User: The target is a bacterial integrase SAM-like N-terminal domain-containing protein.

Target sequence: MSKNIYRGPFKDNLQSYIELKRAVGYKFDTEESNLERFDRFMLQKHPEATALTKEIVLDWCNKKTYEARANQLCRASLIRQFGKYLDSIGIEAYVIPKGYYESFLFRTKRFSSGLEQDISPFA

Starting binder: SLEEIREELRRMLKLLEVLLDDPEDIKYYSGNHIDPKIAKILKKMYRRFARRYKEITKILKSQ

Advisor: Every structure and binding verdict here comes from computation, not from experimental measurement.

User: What does L42K do to the starting binder?

Advisor: L42K is expected to make it a far weaker binder. L42, in the binder's third helix, only grazes target V24, yet with lysine there the complex has no reliable predicted arrangement. The leucine may support the binder's own hydrophobic core, where a charge would be costly. The starting design remains the reference, meaning the best design so far.

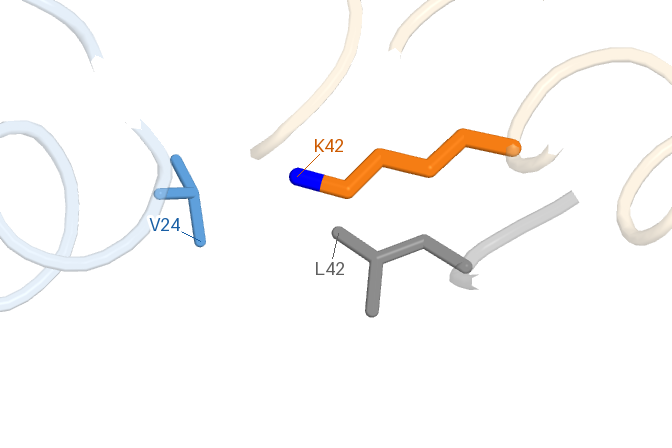
Binder replacement L42K beside target V24, with the old side chain in gray, the new one in orange and the target in blue. Only one of the repeated predictions is pictured each time, with dashes for its possible hydrogen bonds; the text counts only contacts that most of the models share.

User: How about D35S?

Advisor: The D35S design is expected to be a weaker binder. Both residues at this loop position form a backbone-to-backbone hydrogen bond with target V24, so that contact does not explain the drop. Elsewhere, binder D22 loses its salt bridge to target K84 and binder Y28 leaves target Y101, though other contacts form. Aspartate may help shape the loop.

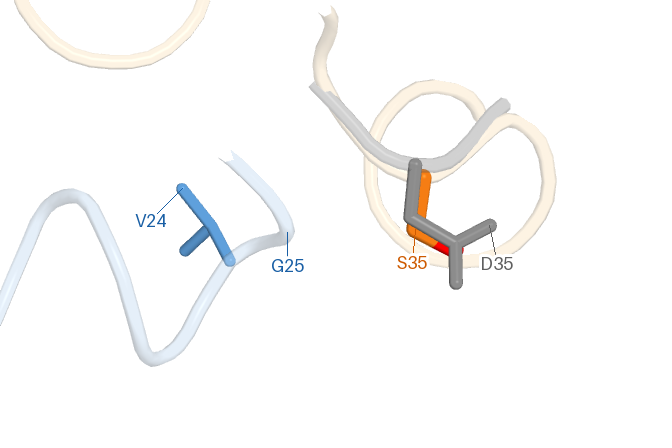
D35S on the binder, with target V24 and G25.

User: What happens with V18Q?

Advisor: A much weaker binder is expected. In the first helix, binder V18 rests against target K84 and Y85 and makes a backbone hydrogen bond to target K21. With glutamine, no dependable binding mode emerges. A longer, polar side chain probably fits poorly against the tyrosine ring and the hydrocarbon stem of the lysine.

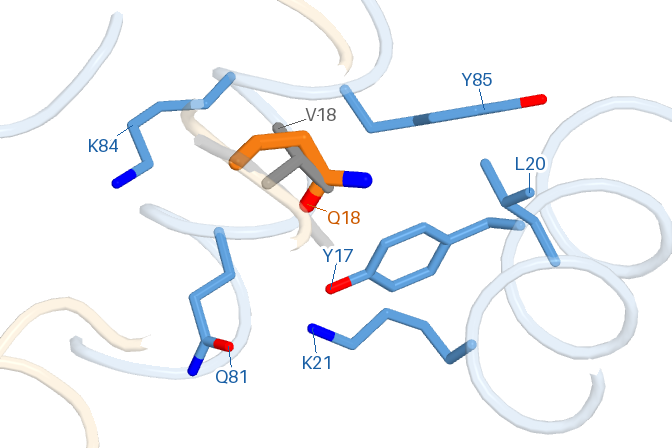
V18Q among target Y17, L20, K21, Q81, K84 and Y85.

User: And D21M?

Advisor: D21M is expected to give a stronger binder, and it becomes the reference. In the loop after the first helix, aspartate's hydrogen bonds to target Y26 give way to methionine packing against that residue, suggesting that the ring favors a flexible, nonpolar neighbor. Salt bridges also rearrange: binder R10 takes over target D87 from binder K14, and binder D25 picks up target K84.

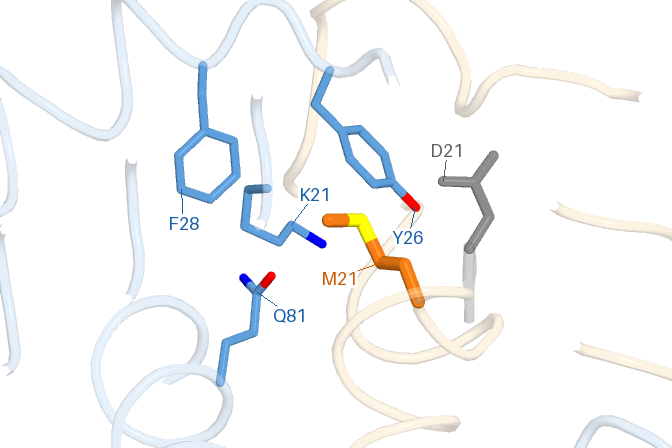
D21M with target K21, Y26, F28 and Q81.

User: What if that methionine becomes tyrosine, M21Y?

Advisor: That design is expected to be a weaker binder, so methionine stays. Tyrosine still lies against target Y26, but the binder shifts, gaining contacts with target F122 while binder L15 leaves target S88 and binder Y28 leaves target Y101. A bulky, rigid ring seems harder to accommodate here than a flexible chain.

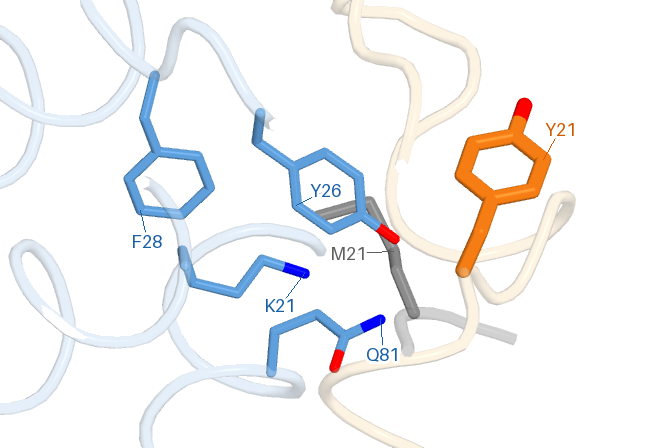
M21Y with target K21, Y26, F28 and Q81.

User: How does K14V fare?

Advisor: With K14V, the design is expected to be a stronger binder. Both side chains at this first-helix position touch target K84 and S88. The lysine no longer pairs with target D87 in the reference, so valine plausibly keeps the packing while removing a positive charge beside target K84. Binder L13 and Y53 also gain contact with target L115, although binder D22 loses its bridges to target R80 and K84. The reference now carries D21M+K14V.

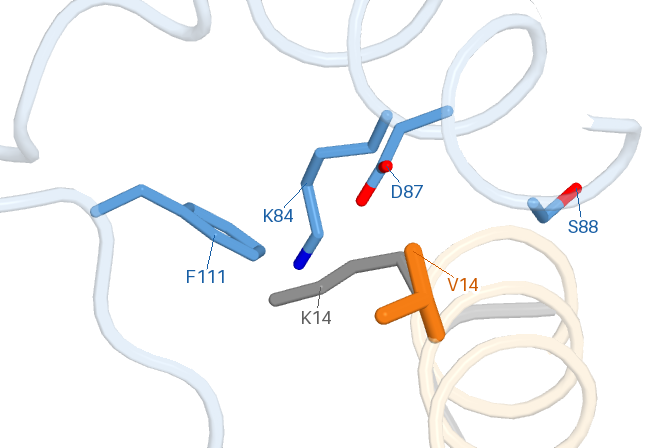
K14V near target K84, D87, S88 and F111.

User: What about D22S?

Advisor: Predicted binding is about the same, and the replacement is not kept. Binder D22, in the loop before the second helix, forms a salt bridge with target K98, whereas serine only brushes target K98, P121 and F122. That bridge appears dispensable, as solvent-exposed charge pairs often are.

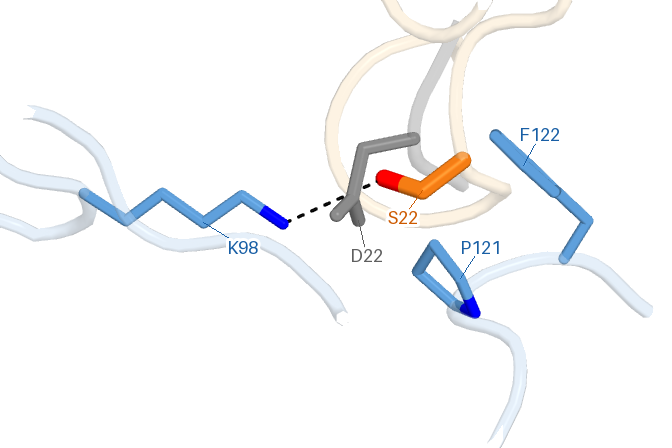
D22S near target K98, P121 and F122.

User: What comes of L20G?

Advisor: L20G is expected to yield a far weaker binder. Binder L20, at the end of the first helix, leans on target F122; with glycine, the binder cannot be placed with confidence. Glycine removes a hydrophobic side chain and loosens the backbone, so the damage may involve the helix as well as the contact.

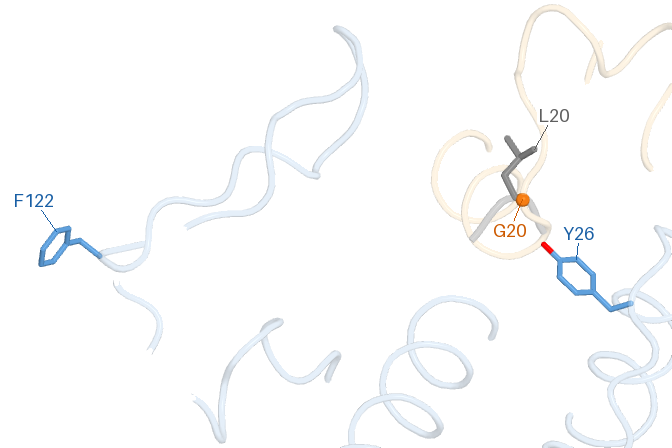
L20G with target Y26 and F122.

User: And Y29H?

Advisor: This design is expected to be neither a stronger nor a weaker binder. From the loop after the second helix, binder Y29 contacts target F28, E31, S77 and L78, hydrogen bonding to the backbone of S77 and L78. Histidine hydrogen bonds to target E31 and S77 and still touches L78, apparently an even trade. The reference keeps tyrosine.

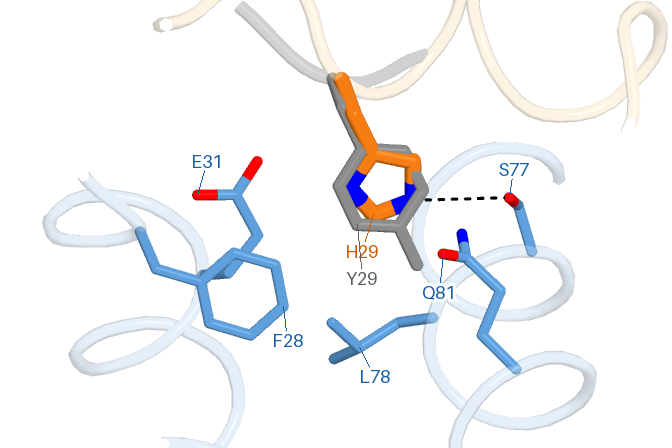
Y29H among target F28, E31, S77, L78 and Q81.

User: What does Y29N do at the same position?

Advisor: Y29N also leaves expected binding essentially unchanged. Asparagine gives up tyrosine's packing and hydrogen bonds and only skims target E31 and S77. Tyrosine's contacts therefore seem to contribute less than their extent suggests.

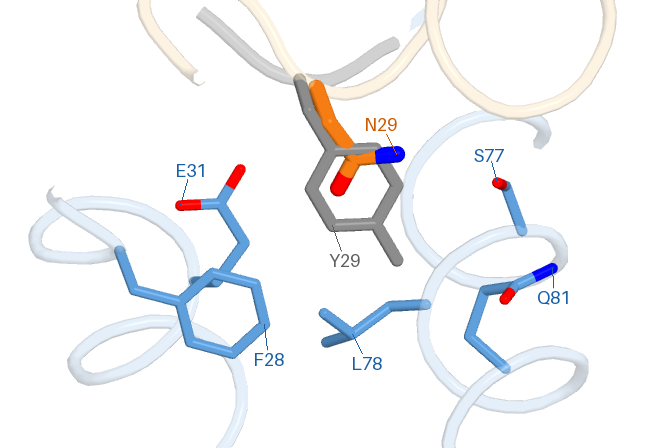
Y29N among target F28, E31, S77, L78 and Q81.

User: How about its neighbor, with Y28H?

Advisor: An equally strong binder is expected, roughly speaking, so the reference stands. Binder Y28, in the second helix, sits against target L73, C74 and S77. Histidine preserves those contacts and adds a hydrogen bond to target E102. The smaller ring seems sufficient, and the new bond may do little more than replace bonds to water.

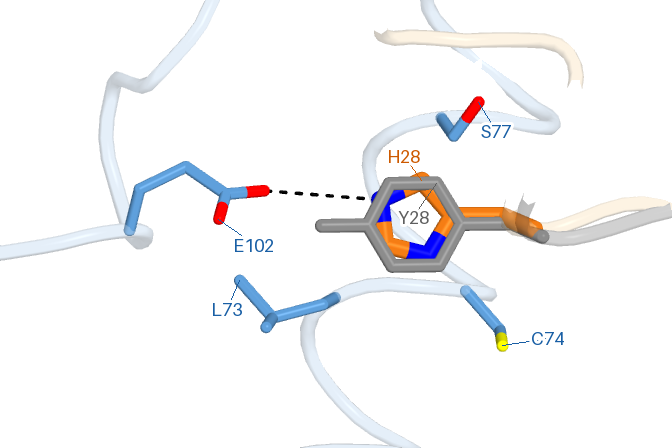
Y28H with target L73, C74, S77 and E102.

User: What is the effect of G31P?

Advisor: It makes little difference to predicted binding and is not carried forward. This loop glycine lightly touches target K27, while proline has no lasting target contact. Binder D25 and Y28 gain contacts with target Y101 as others with target L115 and F122 disappear, changes that may offset each other.

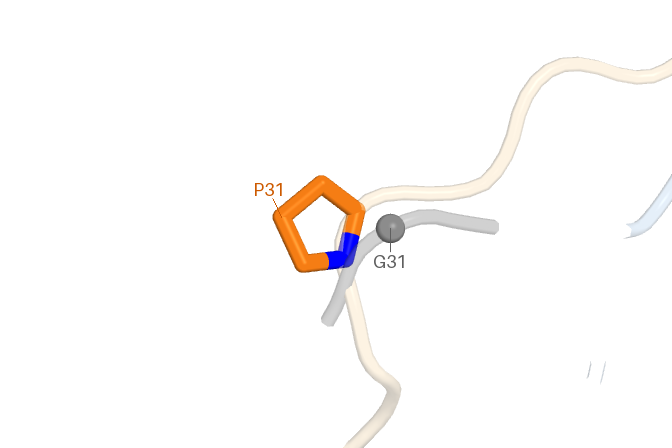
G31P on the binder, with no target residue close enough to be drawn.

User: And R10Y?

Advisor: R10Y is expected to produce a weaker binder. In the first helix, binder R10 forms a salt bridge with target D87. Tyrosine touches and hydrogen bonds to the same aspartate, but it is neutral. The likely lesson is that this acidic spot favors an opposite charge over a hydrogen bond alone.

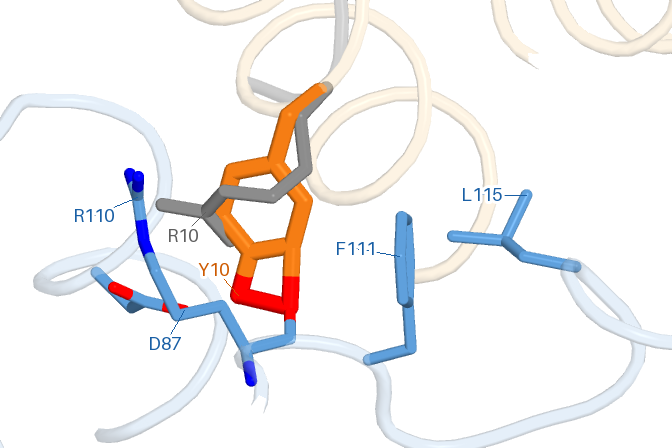
R10Y near target D87, R110, F111 and L115.

User: What does A50V change?

Advisor: Expected binding stays level, and alanine is retained. Neither residue at this third-helix position holds a steady contact with the target. Binder L15 gains target S88, while binder L13 and Y53 lose target L115, with no evident net effect.

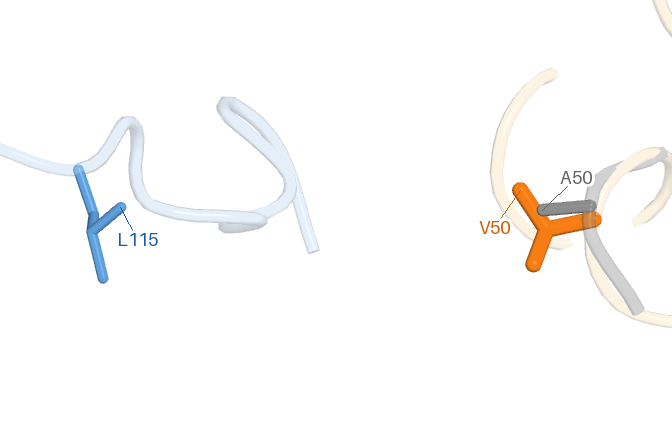
A50V shown with target L115.

User: How does N32Q compare with the reference?

Advisor: It is expected to be a comparable binder and is not adopted. Both loop residues lie against target Y26. Asparagine hydrogen bonds to target E31, whereas the longer glutamine reaches the backbone of target K27 and F28. Either amide seems able to find a partner here.

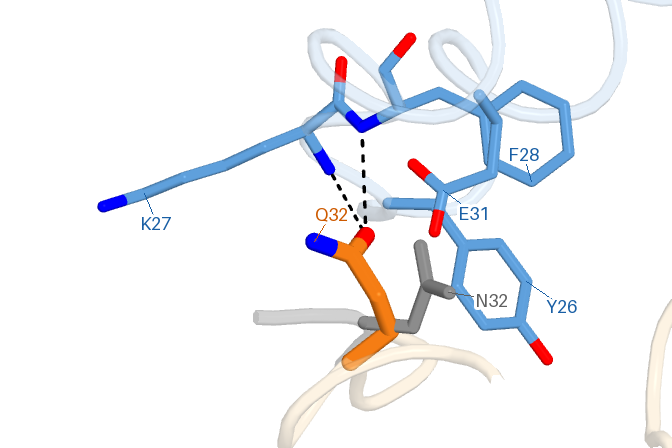
N32Q with target Y26, K27, F28 and E31.

User: What about K27Y on the binder?

Advisor: No real change in binding strength is predicted, so lysine stays. This second-helix residue exchanges a glancing contact with target E102 for similarly faint ones with target L105 and F111. The binder shifts, its L13 moving from target L115 to F122 and its L20 doing the reverse, which suggests that this region accepts more than one arrangement.

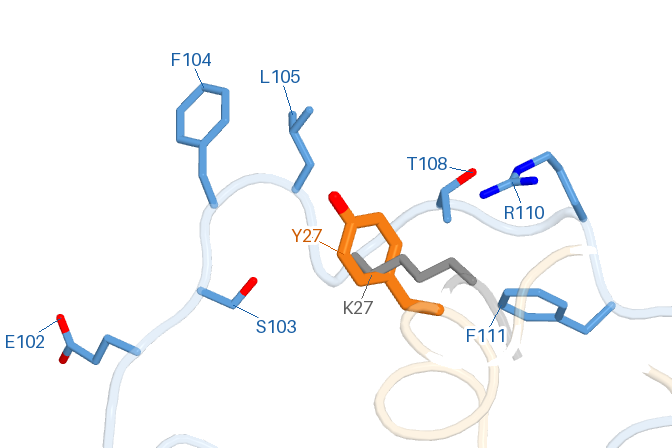
Binder K27Y near target residues including E102, L105 and F111.

User: What happens with P23F?

Advisor: A weaker binder is expected from P23F. Binder P23, at the start of the second helix, scarcely reaches target P121, and phenylalanine finds no stable partner. The binder shifts and sheds contacts with target L73, L115 and F122. Proline's rigid backbone may help position the helix.

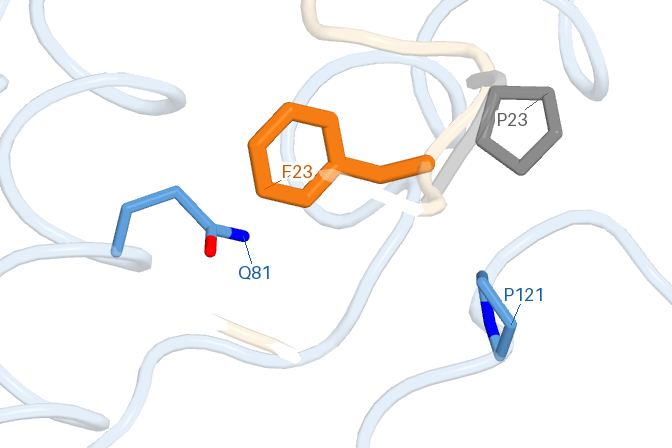
P23F with target Q81 and P121.

User: And Y28W?

Advisor: The Y28W design is expected to bind about as strongly as the reference, which keeps tyrosine. Tryptophan holds on to target L73, C74 and S77 and extends to target A70. Together with Y28H, this suggests that the patch accepts rings of different sizes without rewarding extra bulk.

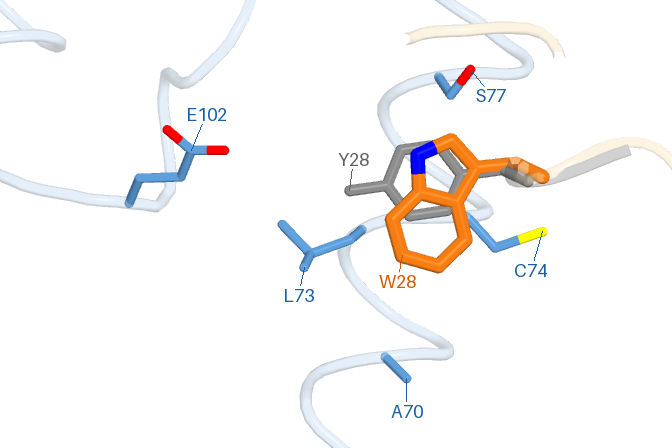
Y28W with target A70, L73, C74, S77 and E102.

User: What does H33G do?

Advisor: H33G is expected to make a stronger binder and joins the reference. Both histidine and glycine make only marginal contact with target G25 and Y26, so local contacts do not explain the gain. Elsewhere, binder L15 meets target S88, binder M21 reaches target Q81 and binder D22 pairs with target R80, while some contacts with target F28, L115 and F122 vanish. Glycine may let this loop bend in a way that seats the binder better.

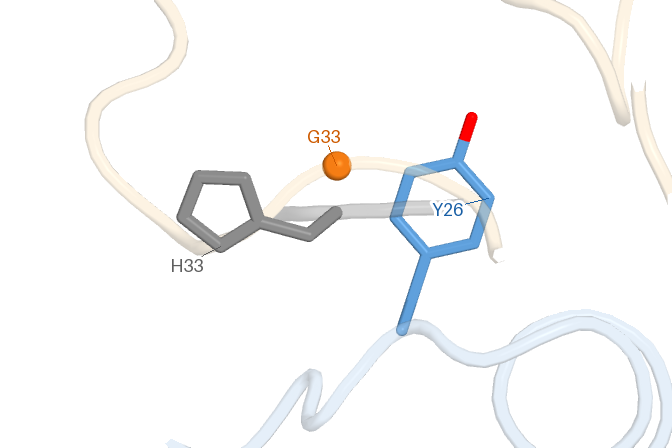
H33G beside target Y26.

User: Which design is best overall?

Advisor: The design with K14V+D21M+H33G, which is expected to be a far stronger binder than the start and has a confidently predicted interface.

Its sequence: SLEEIREELRRMLVLLEVLLMDPEDIKYYSGNGIDPKIAKILKKMYRRFARRYKEITKILKSQ

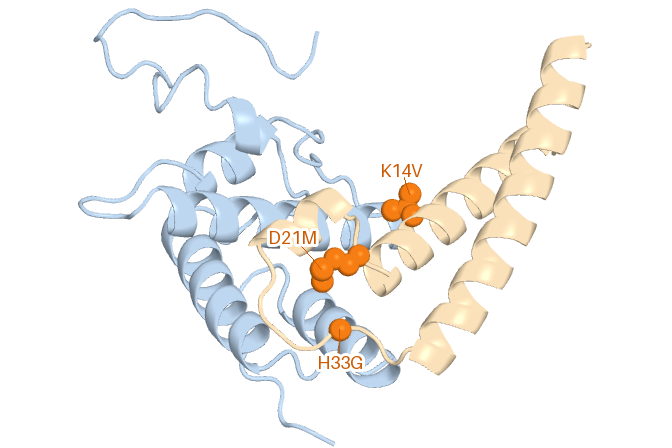
The whole final complex, with the target in pale blue, the binder in pale orange and the side chains that differ from the start as orange spheres.

User: What does this target want from a binder?

Advisor: The predictions favor a nonpolar face on the first helix, with binder V14, L15 and V18 against the stretch containing target K84, Y85 and S88, and a positive R10 beside it to pair with target D87. They prefer flexible methionine at binder position 21, against target Y26 and Q81, to either aspartate or tyrosine. At binder position 28, tyrosine, histidine and tryptophan all suit target L73, C74 and S77.

In the modelled complex, hydrophobic binder L19, I34 and I38 also gather around target V24, and acidic binder D22 and D25 pair with target R80. Of these, only D22 is varied, without effect in a reference where it pairs with target K98 instead. Binder positions 27, 29, 31, 32 and 50 likewise tolerate the replacements tried.

The predictions also favor residues that probably support the binder's shape: L20, P23, G33, D35 and L42. They argue against polar glutamine at 18, a charged lysine at 42 and glycine in the helix at 20 most strongly, and also against tyrosine at 10 or 21, phenylalanine at 23 and serine at 35.